What does a binder offer an arginine on a helix, a long side chain that carries a positive charge at its tip? Much depends on the neighbours, and here they are histidines, a valine and the edge of a strand. The target is a BolA family transcriptional regulator from Pseudomonadota, and the sequence shown may be one domain of it. The binder is an antibody Fv, a heavy and a light variable domain.

Target sequence: MEPSSRQDRITARLEQTFSPTTLTVRDVSAQHYGHAGWREGGETHFEVEILADELTALGRVDAHRRINDALADELEAGLHALQIKVLR

Starting design, heavy then light: VH: QVQLPESGPRLVKPSETLSLTCSVSGEFLPIRGYLWTWIRQHPGKGLEWIGNIINSEFTIYSPSLKTRLTISIDTSKNQFYLRLNSATAADTAVYYCARQLNPAYFSPDDEDETAVWGQGTTVTVSS VL: DIVMTQSPLSLPVTPGEPASISCRSSQSGDEFFFYEYLDWYLQKPGQSPQLLIYLADVRASGVPDRFSGSGSGTYFTLKISRVEAEDVGVYYCMQDTIFGQTFGQGTKVEIK

The two are predicted to dock like this:
């Protein structure tokens, strides 16, 4: 079996952790092709749009902290950039 | 307290390479989890982002400077560097280095500084 | 490419009165959703820039509560509830995206 993509792992982790009403996870790494530090295979830059009750109850810094905590393994394993929009 | 002195030649001849060093000094702080950024300010003008290095690994460059620009880091020396090839008079500016928290990697807490800037160094490109 | 447009570019103020600066992003809403990564900086005369606001509305450590940020999408506002003489300088908005950073042109705030 092929290993799951980081996009799939991020999606699954956020669904498991927050049970979101809306979740979009986009791999935008290809838009950095040719920059110094770019890696073949990508999966270094992601955008997340999420609607979840427990996140909307938090301030922006706390919501970012909760999401970063949920994705800690990916951040250690090569996720370089993650930008988050918490829908309200 | 974290400080970010910029150093390097103040006068650069046209066509030569502009090279600057940003030294990180003060308390021990992790190098990962930050954006290490170069910004410049032309005389009488606003701030212009040059580029940064993310998590000590990945660089992003201003599109207008990309073909001449290299940013690199030496974590063993706590320094990061700017090289701008083929300098012209249009590169005359005050150059700042900065450390910015990378929200993708760490969220700020109550006591963390979210951005620290150097004092700036003036570089003149002239014969 | 993102352009950040500030208004006004020059803002004479009277101490004790409120002030407001706007910042508009040219970013397309359909392409990317990261409008909240909007910072405000102040560069006081003869000084390096200092961070005031990040994530559109979060005050940086040590910033007085007379400063507040608001906005979302492509339109953001910095407000000073009661301007003090020490608030003079040039204010910049900056949008931070995973493709780079873009500063606004600056708003010069000075005492009239």
């Amino acid at each position: 079996m092929e290993p799951s993509s980081r996009q799939d792992r991020i999606t699954a982790r956020l669904e498991q952790t927050f049970s979101p009403t809306t979740l979009t996870v986009r791999d935008v790494s290809a838009q950095h092709y040719g920059h110094a530090g770019w890696r073949e295979g990508g999966e270094t830059h992601f955008e997340v749009e999420i609607l979840a009750d427990e996140l909307t109850a938090l301030g922006r810094v706390d919501a970012h902290r909760r999401i970063n905590d949920a994705l800690a393994d990916e951040l250690e394993a090569g996720l370089h950039a993650l930008q988050i929009k918490v829908l309200r | 307290q974290v400080q970010l002195p910029e150093s390097g030649p103040r006068l650069v001849k046209p066509s030569e390479t502009l090279s600057l060093t940003c030294s990180v000094s003060g308390e021990f702080l992790p190098i990962r989890g930050y954006l290490w950024t170069w910004i410049r300010q032309h005389p009488g003008k606003g701030l212009e982002w040059i580029g940064n290095i993310i998590n000590s690994e990945f660089t992003i460059y201003s599109p207008s400077l990309k073909t001449r620009l290299t940013i690199s880091i030496d974590t063993s020396k706590n320094q990061f560097y700017l090289r701008l090839n083929s300098a012209t008079a249009a590169d005359t500016a005050v150059y700042y280095c900065a450390r910015q928290l990378n929200p993708a990697y760490f969220s700020p807490d109550d006591e963390d500084e979210t951005a620290v800037w150097g004092q700036g160094t003036t570089v003149t490109v002239s014969s | 490419d993102i352009v950040m447009t500030q208004s006004p570019l020059s803002l004479p103020v009277t101490p004790g009165e409120p002030a407001s600066i706007s910042c508009r992003s040219s970013q397309s809403g359909d392409e990317f959703f990261f409008y909240e990564y909007l910072d405000w900086y102040l560069q006081k005369p003869g000084q390096s820039p200092q961070l005031l606001i990040y994530l559109a509305d979060v005050r940086a450590s040590g910033v007085p509560d007379r400063f507040s940020g608001s906005g979302s999408g492509t339109y953001f506002t910095l407000k000073i509830s009661r301007v003090e003489a020490e608030d003079v300088g040039v204010y910049y908005c900056m949008q931070d995206t995973i493709f780079g950073q873009t500063f606004g042109q600056g708003t010069k705030v000075e005492i009239k």

Numbering runs sequentially along each chain, so it doesn't follow the usual antibody schemes. Binder residues are always called heavy or light; any other residue belongs to the target. The structures and the outcomes alike come from a structure prediction model, and no assay has measured any of this binding.

The arginine is Arg60. In the starting design, light Asp57 forms a salt bridge with it and light Leu55 reaches it with a backbone hydrogen bond. Nearby, light Tyr37 engages His64 and the strand residues Gln83 and Ile84. On the other side of the site, heavy Phe58 lies against a cluster of histidines, while the long heavy CDR3 rests on Leu75, Ala81 and Leu82. Each step below tries swaps on the current lead, which at first is this starting design.

Q: Take heavy Y105F in CDR-H3 and light D57Y in CDR-L2. Heavy Tyr105 packs against the target's Leu75, and light Asp57 holds the salt bridge with Arg60. What happens when one loses a hydroxyl and the other trades its charge for an aromatic ring?

A: The pair underperforms the current lead in silico, so neither swap is kept. The model places neither new side chain with confidence. Losing the negative charge opposite Arg60 is a plausible cost, but the swaps arrive together and the blame can't be divided.

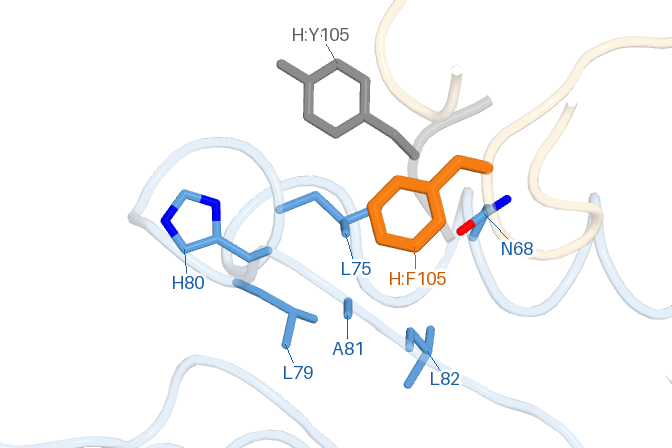
Heavy Y105F beside target residues Asn68, Leu75 and Leu82, with the old side chain in gray, the new one in orange and the target in blue. The close-ups each come from a single predicted structure, whose polar contacts are dashed; the text goes by what most predictions agree on, which may be fewer bonds.

Q: Now three light-chain swaps: F32Y in CDR-L1, L55W in CDR-L2 and F99V in CDR-L3. Light Phe32 packs on Gln31 and Glu47, light Leu55 gives its backbone hydrogen bond to Arg60, and light Phe99 packs on Gln31 and His32. Does a larger ring at 55 make up for a smaller side chain at 99?

A: The step runs level with the current lead in silico, and the lead stays as it is. Light Trp55 keeps the backbone bond and adds packing on Val61 and His64. Light Tyr32 has only a slight contact with Glu47, and light Val99 keeps Gln31 but not His32. Gains and losses may simply cancel.

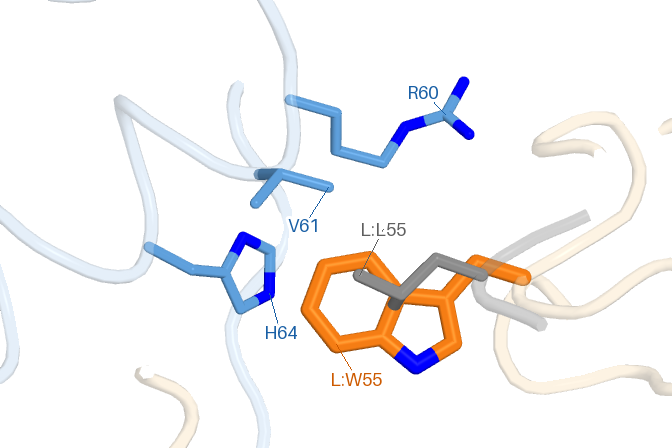
Light L55W beside target residues Arg60, Val61 and His64.

Q: Next come heavy S107R in CDR-H3, light F32P in CDR-L1 and light A56L in CDR-L2. Heavy Ser107 and light Ala56 have no steady contact with the target, while light Phe32 packs on Gln31 and Glu47. What can swaps at such quiet positions do?

A: This step outperforms the current lead in silico, and all three swaps carry forward. Little of that shows at the swapped residues: heavy Arg107 and light Pro32 make no steady contact, and light Leu56 only grazes Arg60. The change appears next door, where light Glu36 now forms salt bridges with Arg60 and Lys85 and light Tyr35 hydrogen-bonds to Lys85, though light Phe34 loses its packing on Ile84. The added charge pairing may help, but which swap brings it about is unclear.

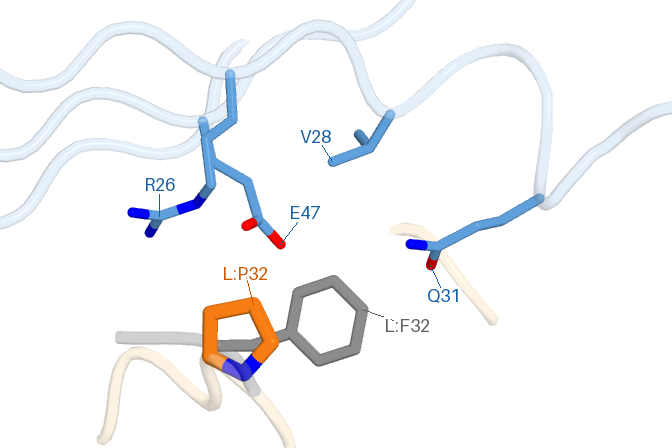
Light F32P beside target residues Gln31 and Glu47.

Q: Consider heavy F58N in CDR-H2 with light Y37L in CDR-L1. Heavy Phe58 packs on His32, His45 and His80. Light Tyr37 packs on His64 and Gln83, and also hydrogen-bonds to His64 and to the backbone of Ile84. Can a small polar group serve among the histidines, and a greasy one beside His64?

A: The step underperforms by a wide margin in silico, and the lead is unchanged. Neither new residue is placed with confidence. Both swaps remove an aromatic ring from a well-used contact, which probably matters, though the two losses can't be weighed separately.

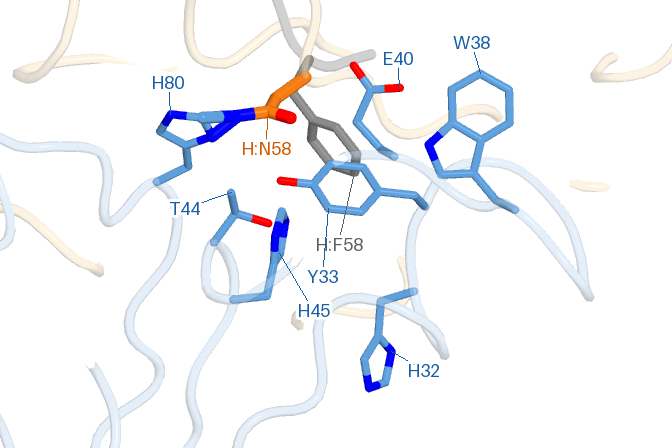
Heavy F58N beside target residues His32, His45 and His80.

Q: Heavy Y105F returns, now with light P32K and light Y37F. In the current lead, heavy Tyr105 packs on Leu75, hydrogen-bonds to the backbone of Leu79, and uses its own backbone to bond Asn68. Light Pro32 has no steady contact, and light Tyr37 has the contacts just described. What are two tyrosine hydroxyls worth?

A: Again the step falls far below the current lead in silico, and nothing is kept. None of the three new side chains gets a confident position. Phenylalanine keeps the ring and drops only the hydroxyl, so lost hydrogen bonding is a fair suspicion, with the new lysine as a possible accomplice.

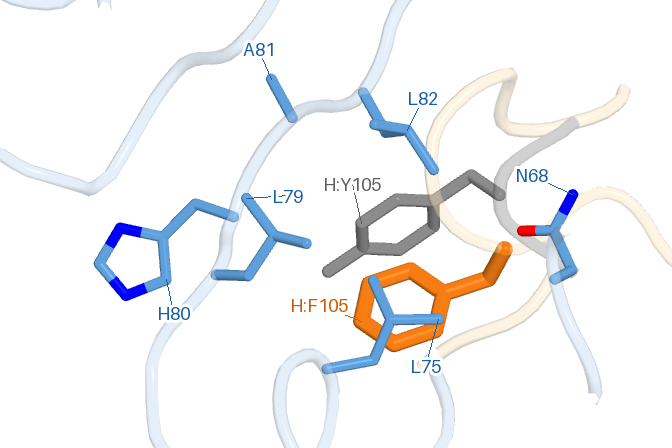
Heavy Y105F, in the later lead, beside target residues Asn68, Leu75 and Leu79.

Q: What if heavy 58 keeps its ring and gains a hydroxyl? The swaps are heavy F58Y in CDR-H2 and heavy F106L in CDR-H3. Heavy Phe58 packs on His32, His45 and His80; heavy Phe106 reaches Asn68 through a backbone hydrogen bond.

A: The step outperforms the current lead in silico, and both swaps carry forward. Heavy Tyr58 packs on Gly37, His45 and His80 and adds a hydrogen bond to His45, while its packing on His32 goes. Heavy Leu106 has only light contact with His64, Arg65 and Asn68, and light Phe34 regains Ile84. A ring that can also hydrogen-bond seems well suited to a histidine-rich patch, though heavy F106L shares the credit.

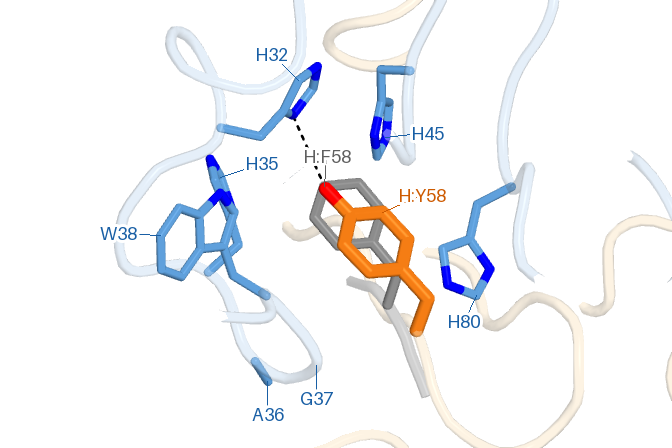
Heavy F58Y beside target residues Gly37, His45 and His80.

Q: Turn to light F34I in CDR-L1 and light F99Y in CDR-L3. Light Phe34 packs on Glu47, Val48, Gln83, Ile84 and Lys85, and light Phe99 packs on Gln31 and His32. Does the strand care whether the greasy group at 34 is aromatic?

A: The step underperforms in silico, and the lead stands. Light Ile34 has no steady contact left, whereas light Tyr99 gains hydrogen bonds to Gln31 and Glu47 and still packs on His32. Heavy Tyr61 also loses Ala36, and light Asp96 loses its backbone bond to Gln83. The smaller side chain at 34 probably covers too little of the strand.

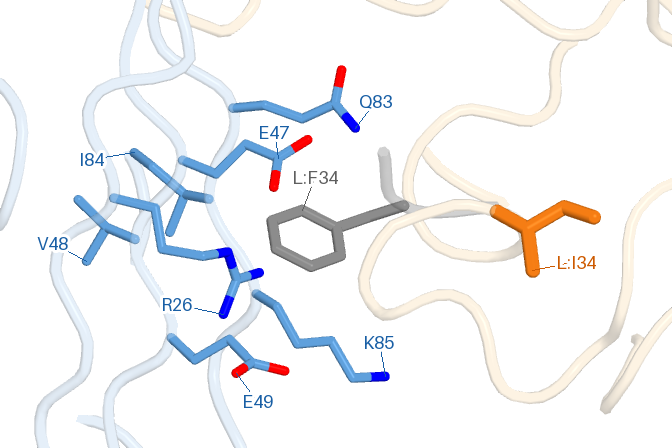
Light F34I beside target residues Glu47, Gln83 and Ile84.

Q: Light L55D puts an acid in CDR-L2, and light T97Y puts a ring in CDR-L3. Light Leu55 bonds Arg60 through its backbone and packs on Val61 and His64; light Thr97 makes slight contact with Gln83. Will an acid near Arg60 find a partner?

A: The step underperforms by a wide margin in silico, and both swaps are dropped. The model settles on no confident position for either residue. An acid can pair with arginine, but it is a poor match for Val61, which may be part of the trouble. The bulkier light Tyr97 may be another part.

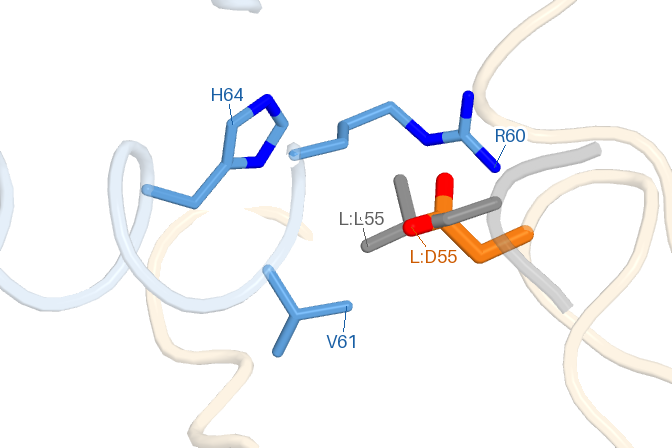
Light L55D beside target residues Arg60, Val61 and His64.

Q: Heavy A104N in CDR-H3 comes with light V58A in CDR-L2. Heavy Ala104 bonds Asn68 through its backbone and packs on Leu82, and light Val58 packs on Val61. What does an amide do here, while a greasy contact shrinks elsewhere?

A: The step outperforms the current lead in silico, and both swaps carry forward. Heavy Asn104 hydrogen-bonds to Asn68 and to the backbone of Leu82, and packs on Leu75 and Leu82. Light Ala58 is left with a slight contact on Val61, and light Leu55 gives up its backbone bond to Arg60. The amide's added hydrogen bonding is the likeliest gain, though no step tests it alone.

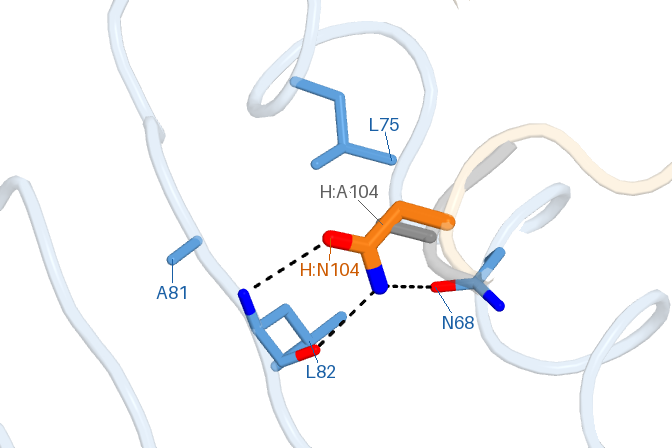
Heavy A104N beside target residues Asn68, Leu75 and Leu82.

Q: Two greasy light-chain residues turn polar: L56Q in CDR-L2 and I98S in CDR-L3. Light Leu56 packs on Arg60, and light Ile98 packs on His32, His45, Ala81 and Gln83. How much does that packing count?

A: The step matches the current lead in silico, so the lead is kept. Light Gln56 still packs on Arg60 and adds a hydrogen bond, while light Ser98 has only slight contact with His32 and Gln83. Light Tyr37 loses its bond to His64, but heavy Tyr58 gains one to His35 and heavy Glu113 a salt bridge with Arg65. New polar contacts may offset the lost packing.

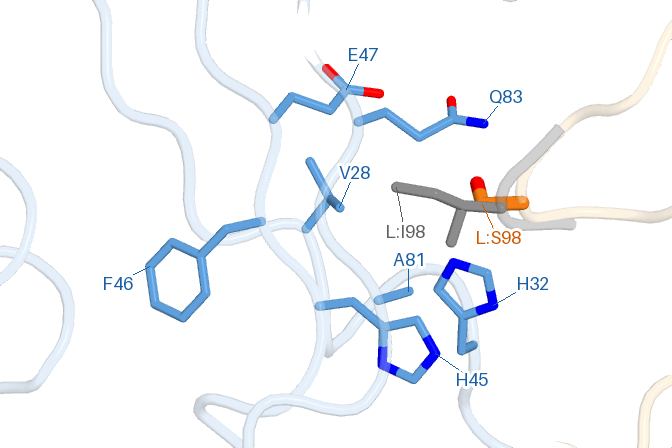
Light I98S beside target residues His32, His45, Ala81 and Gln83.

Q: Three light-chain rings go at once: Y35H and Y37V in CDR-L1, and F99I in CDR-L3. Light Tyr35 has slight contact with Arg60, light Tyr37 has its bonds and packing at His64, Gln83 and Ile84, and light Phe99 packs on Gln31 and His32. Can smaller side chains hold the same ground?

A: The step falls far short of the current lead in silico, and none is kept. Light Val37 has no steady contact, light His35 shifts to a faint one with Lys85, and light Ile99 retains only a little of His32. Valine can neither hydrogen-bond through its side chain nor match tyrosine's size, a likely part of the loss.

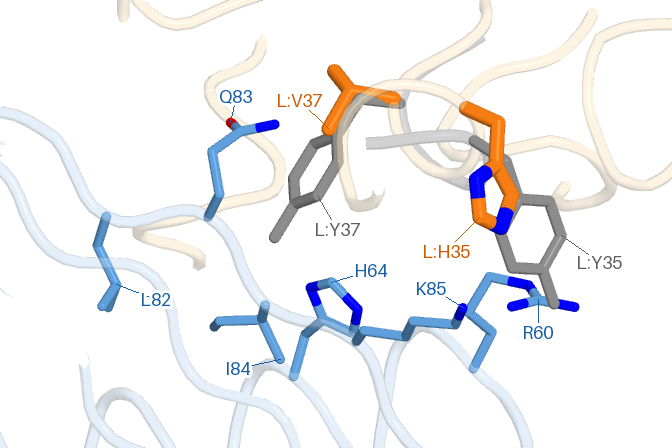
Light Y37V and light Y35H beside target residues Arg60, His64, Gln83 and Lys85.

Q: Light F34E, Y37F and L56N go in together, the first two in CDR-L1 and the third in CDR-L2. Light Phe34 packs on Gln83, light Leu56 packs on Arg60, and light Tyr37 has its usual bonds and packing. Will an acid at 34 find the nearby lysine?

A: It does, yet the step underperforms by a wide margin in silico and the lead remains. Light Glu34 forms a salt bridge with Lys85, and light Asn56 still packs on Arg60. Light Phe37 also keeps its packing on His64 and Gln83, but both of its hydrogen bonds are gone. That loss of polarity is a reasonable suspect, though not the only one.

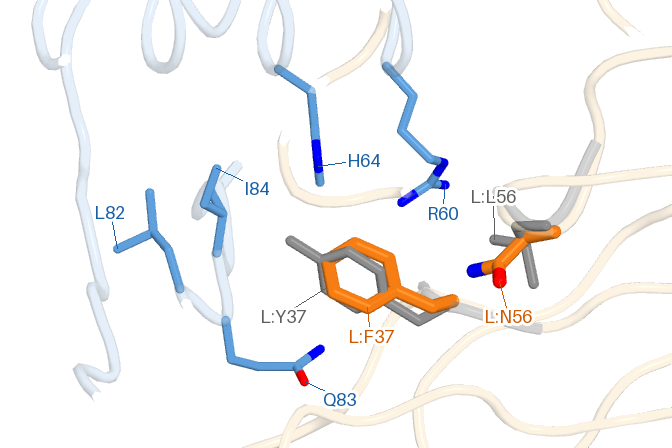
Light Y37F and light L56N beside target residues Arg60, His64, Gln83 and Ile84.

Q: Heavy E57Q in CDR-H2 removes a charge, and light L56S in CDR-L2 trims a greasy side chain. Heavy Glu57 makes faint contact with Gly37, and light Leu56 packs on Arg60. Does either matter?

A: The step underperforms in silico, and neither is adopted. Heavy Gln57 touches Gly37 just as faintly, and light Ser56 exchanges packing on Arg60 for a hydrogen bond. Heavy Leu106 loses Arg65, and light Glu36 its bond to His64. Serine's small size may cost some cover over Arg60, but the contacts explain the result only in part.

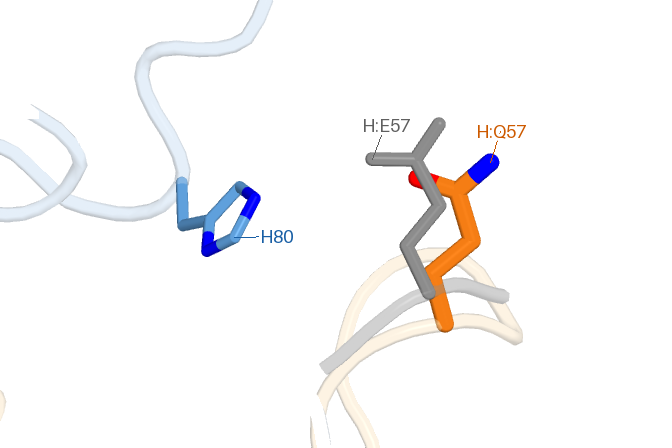
Heavy E57Q beside target residue His80.

Q: Light L56F in CDR-L2 adds a ring, and light I98R in CDR-L3 adds a positive charge. Light Leu56 packs on Arg60; light Ile98 packs on His32, His45, Ala81 and Gln83. Is there room for both?

A: The step underperforms in silico, and the lead holds. Light Phe56 still packs on Arg60, but light Arg98 manages only slight contact with His32 and Gln83. Serine at 98 loses much the same packing in a step that runs level, so arginine's bulk and charge may be the added burden.

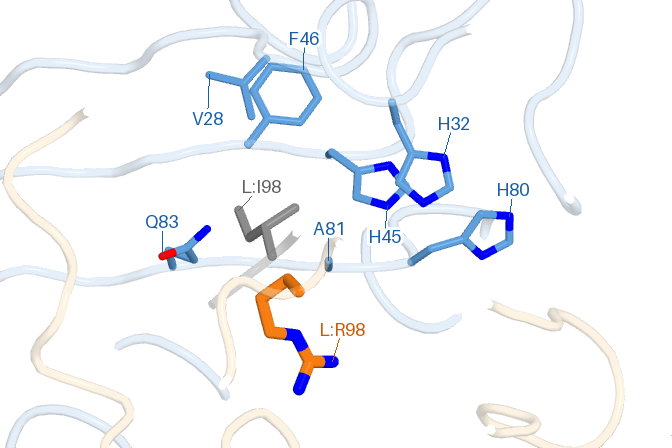
Light I98R beside target residues His32, His45, Ala81 and Gln83.

Q: Two conservative light-chain swaps follow, L55M in CDR-L2 and T97S in CDR-L3. Light Leu55 packs on Arg60, Val61 and His64, and light Thr97 has slight contact with Gln83. Does the exact shape matter?

A: The step is on a par with the current lead in silico, and the lead is retained. Light Met55 packs on His64 alone, and light Ser97 touches Gln83 as lightly as before. Both swaps preserve the general character of the side chain, which may be why so little changes.

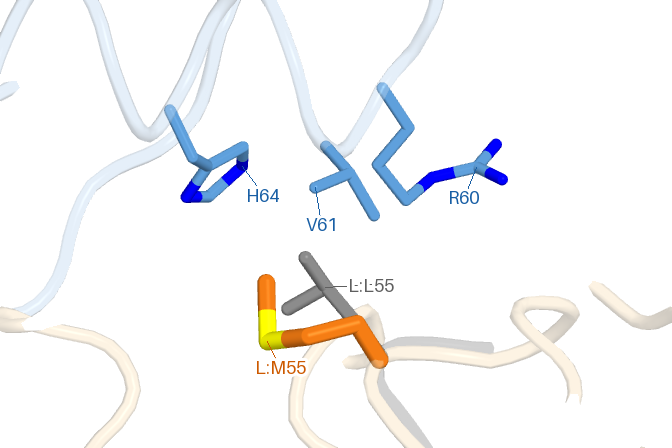
Light L55M beside target residues Arg60, Val61 and His64.

Q: Heavy N104T in CDR-H3 joins light T97S and light F99Y in CDR-L3. Heavy Asn104 bonds Asn68 and the backbone of Leu82 and packs on Leu75 and Leu82. Light Thr97 grazes Gln83, and light Phe99 packs on Gln31 and His32. Can threonine stand in for the amide?

A: The step underperforms in silico, and all three swaps are set aside. Heavy Thr104 packs on Ala81 and Leu82 but reaches Asn68 only through its backbone. Light Tyr99 keeps His32 and loses Gln31, while light Ser97 is little changed. Losing the amide is a plausible cause, with light F99Y as another candidate.

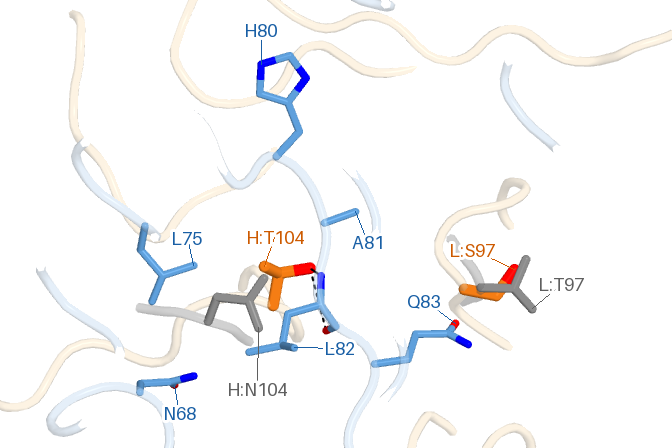
Heavy N104T and light T97S beside target residues Asn68, Leu75, Leu82 and Gln83.

Q: Finally, heavy P103H in CDR-H3 and light E36P in CDR-L1. Heavy Pro103 gives a backbone hydrogen bond to Asn68. Light Glu36 packs on Arg60, forms a salt bridge with it and hydrogen-bonds to His64. What if the acid goes?

A: The step underperforms by a wide margin in silico, and the lead is unchanged. Light Pro36 has no steady contact, and heavy His103 has only faint ones with His64 and Asn68. Heavy Glu113 gains a salt bridge with Arg65, but that doesn't rescue the step. Removing the charge that faces Arg60 likely hurts, though heavy P103H may contribute.

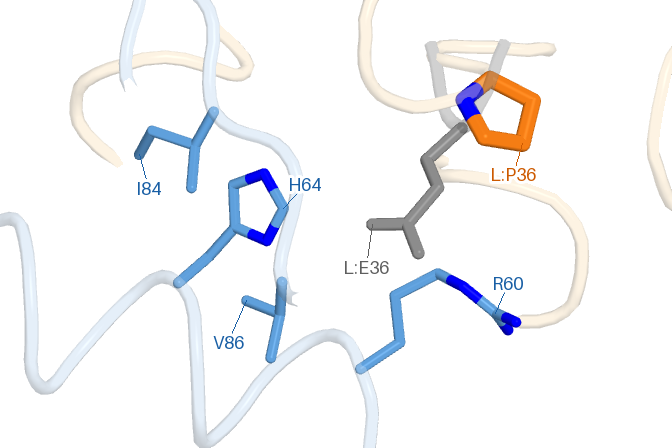
Light E36P beside target residues Arg60 and His64.

The best design overall is therefore the lead set by heavy A104N and light V58A, built on the two earlier gains. It outperforms the starting design by a wide margin in silico, with a predicted interface of moderate confidence.

Final design, heavy then light: VH: QVQLPESGPRLVKPSETLSLTCSVSGEFLPIRGYLWTWIRQHPGKGLEWIGNIINSEYTIYSPSLKTRLTISIDTSKNQFYLRLNSATAADTAVYYCARQLNPNYLRPDDEDETAVWGQGTTVTVSS VL: DIVMTQSPLSLPVTPGEPASISCRSSQSGDEPFFYEYLDWYLQKPGQSPQLLIYLLDARASGVPDRFSGSGSGTYFTLKISRVEAEDVGVYYCMQDTIFGQTFGQGTKVEIK

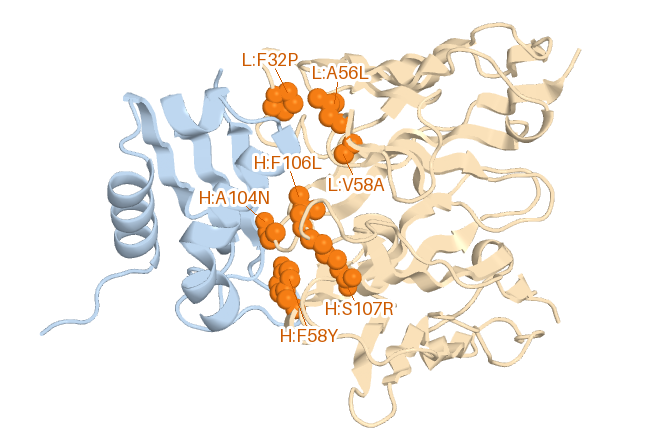
The whole final complex, with the target in pale blue, the binder in pale orange and the side chains that differ from the start as orange spheres.

So what does this target want from a binder? Around Arg60, the predictions favor acids at light 36 and 57, since both steps that remove one lose ground. Beside them, light 55 seems to want a greasy side chain: tryptophan and methionine run level in their steps, while aspartate falls far behind. Light 56 is harder to read. Leucine arrives with a gain and glutamine holds level, but serine, asparagine and phenylalanine all sit in losing steps.

The firmest pattern is at light 37. Every step that replaces its tyrosine, whether with leucine, valine or phenylalanine, falls far behind, which favors a ring that also hydrogen-bonds at His64 and Ile84. Each has company, however, so the pattern is strong but not isolated. Next door, phenylalanine at light 34 is favored over isoleucine or glutamate, with the same caution.

On the heavy side, position 58 favors tyrosine among the histidines, and asparagine there is best avoided. Position 104 favors asparagine, which reaches Asn68 and Leu82, over threonine. Tyrosine at 105 looks worth keeping, as both steps that change it to phenylalanine lose. At light 98, a greasy or small residue is a safer choice than arginine.

The broader lesson is to match acids to Arg60, hydrogen-bonding rings to the histidines, and an amide to Asn68. A new contact doesn't guarantee a better design: light Glu34 finds its lysine in a step that still falls far behind. These are what the predictions favor, and whether any of these designs binds remains unknown.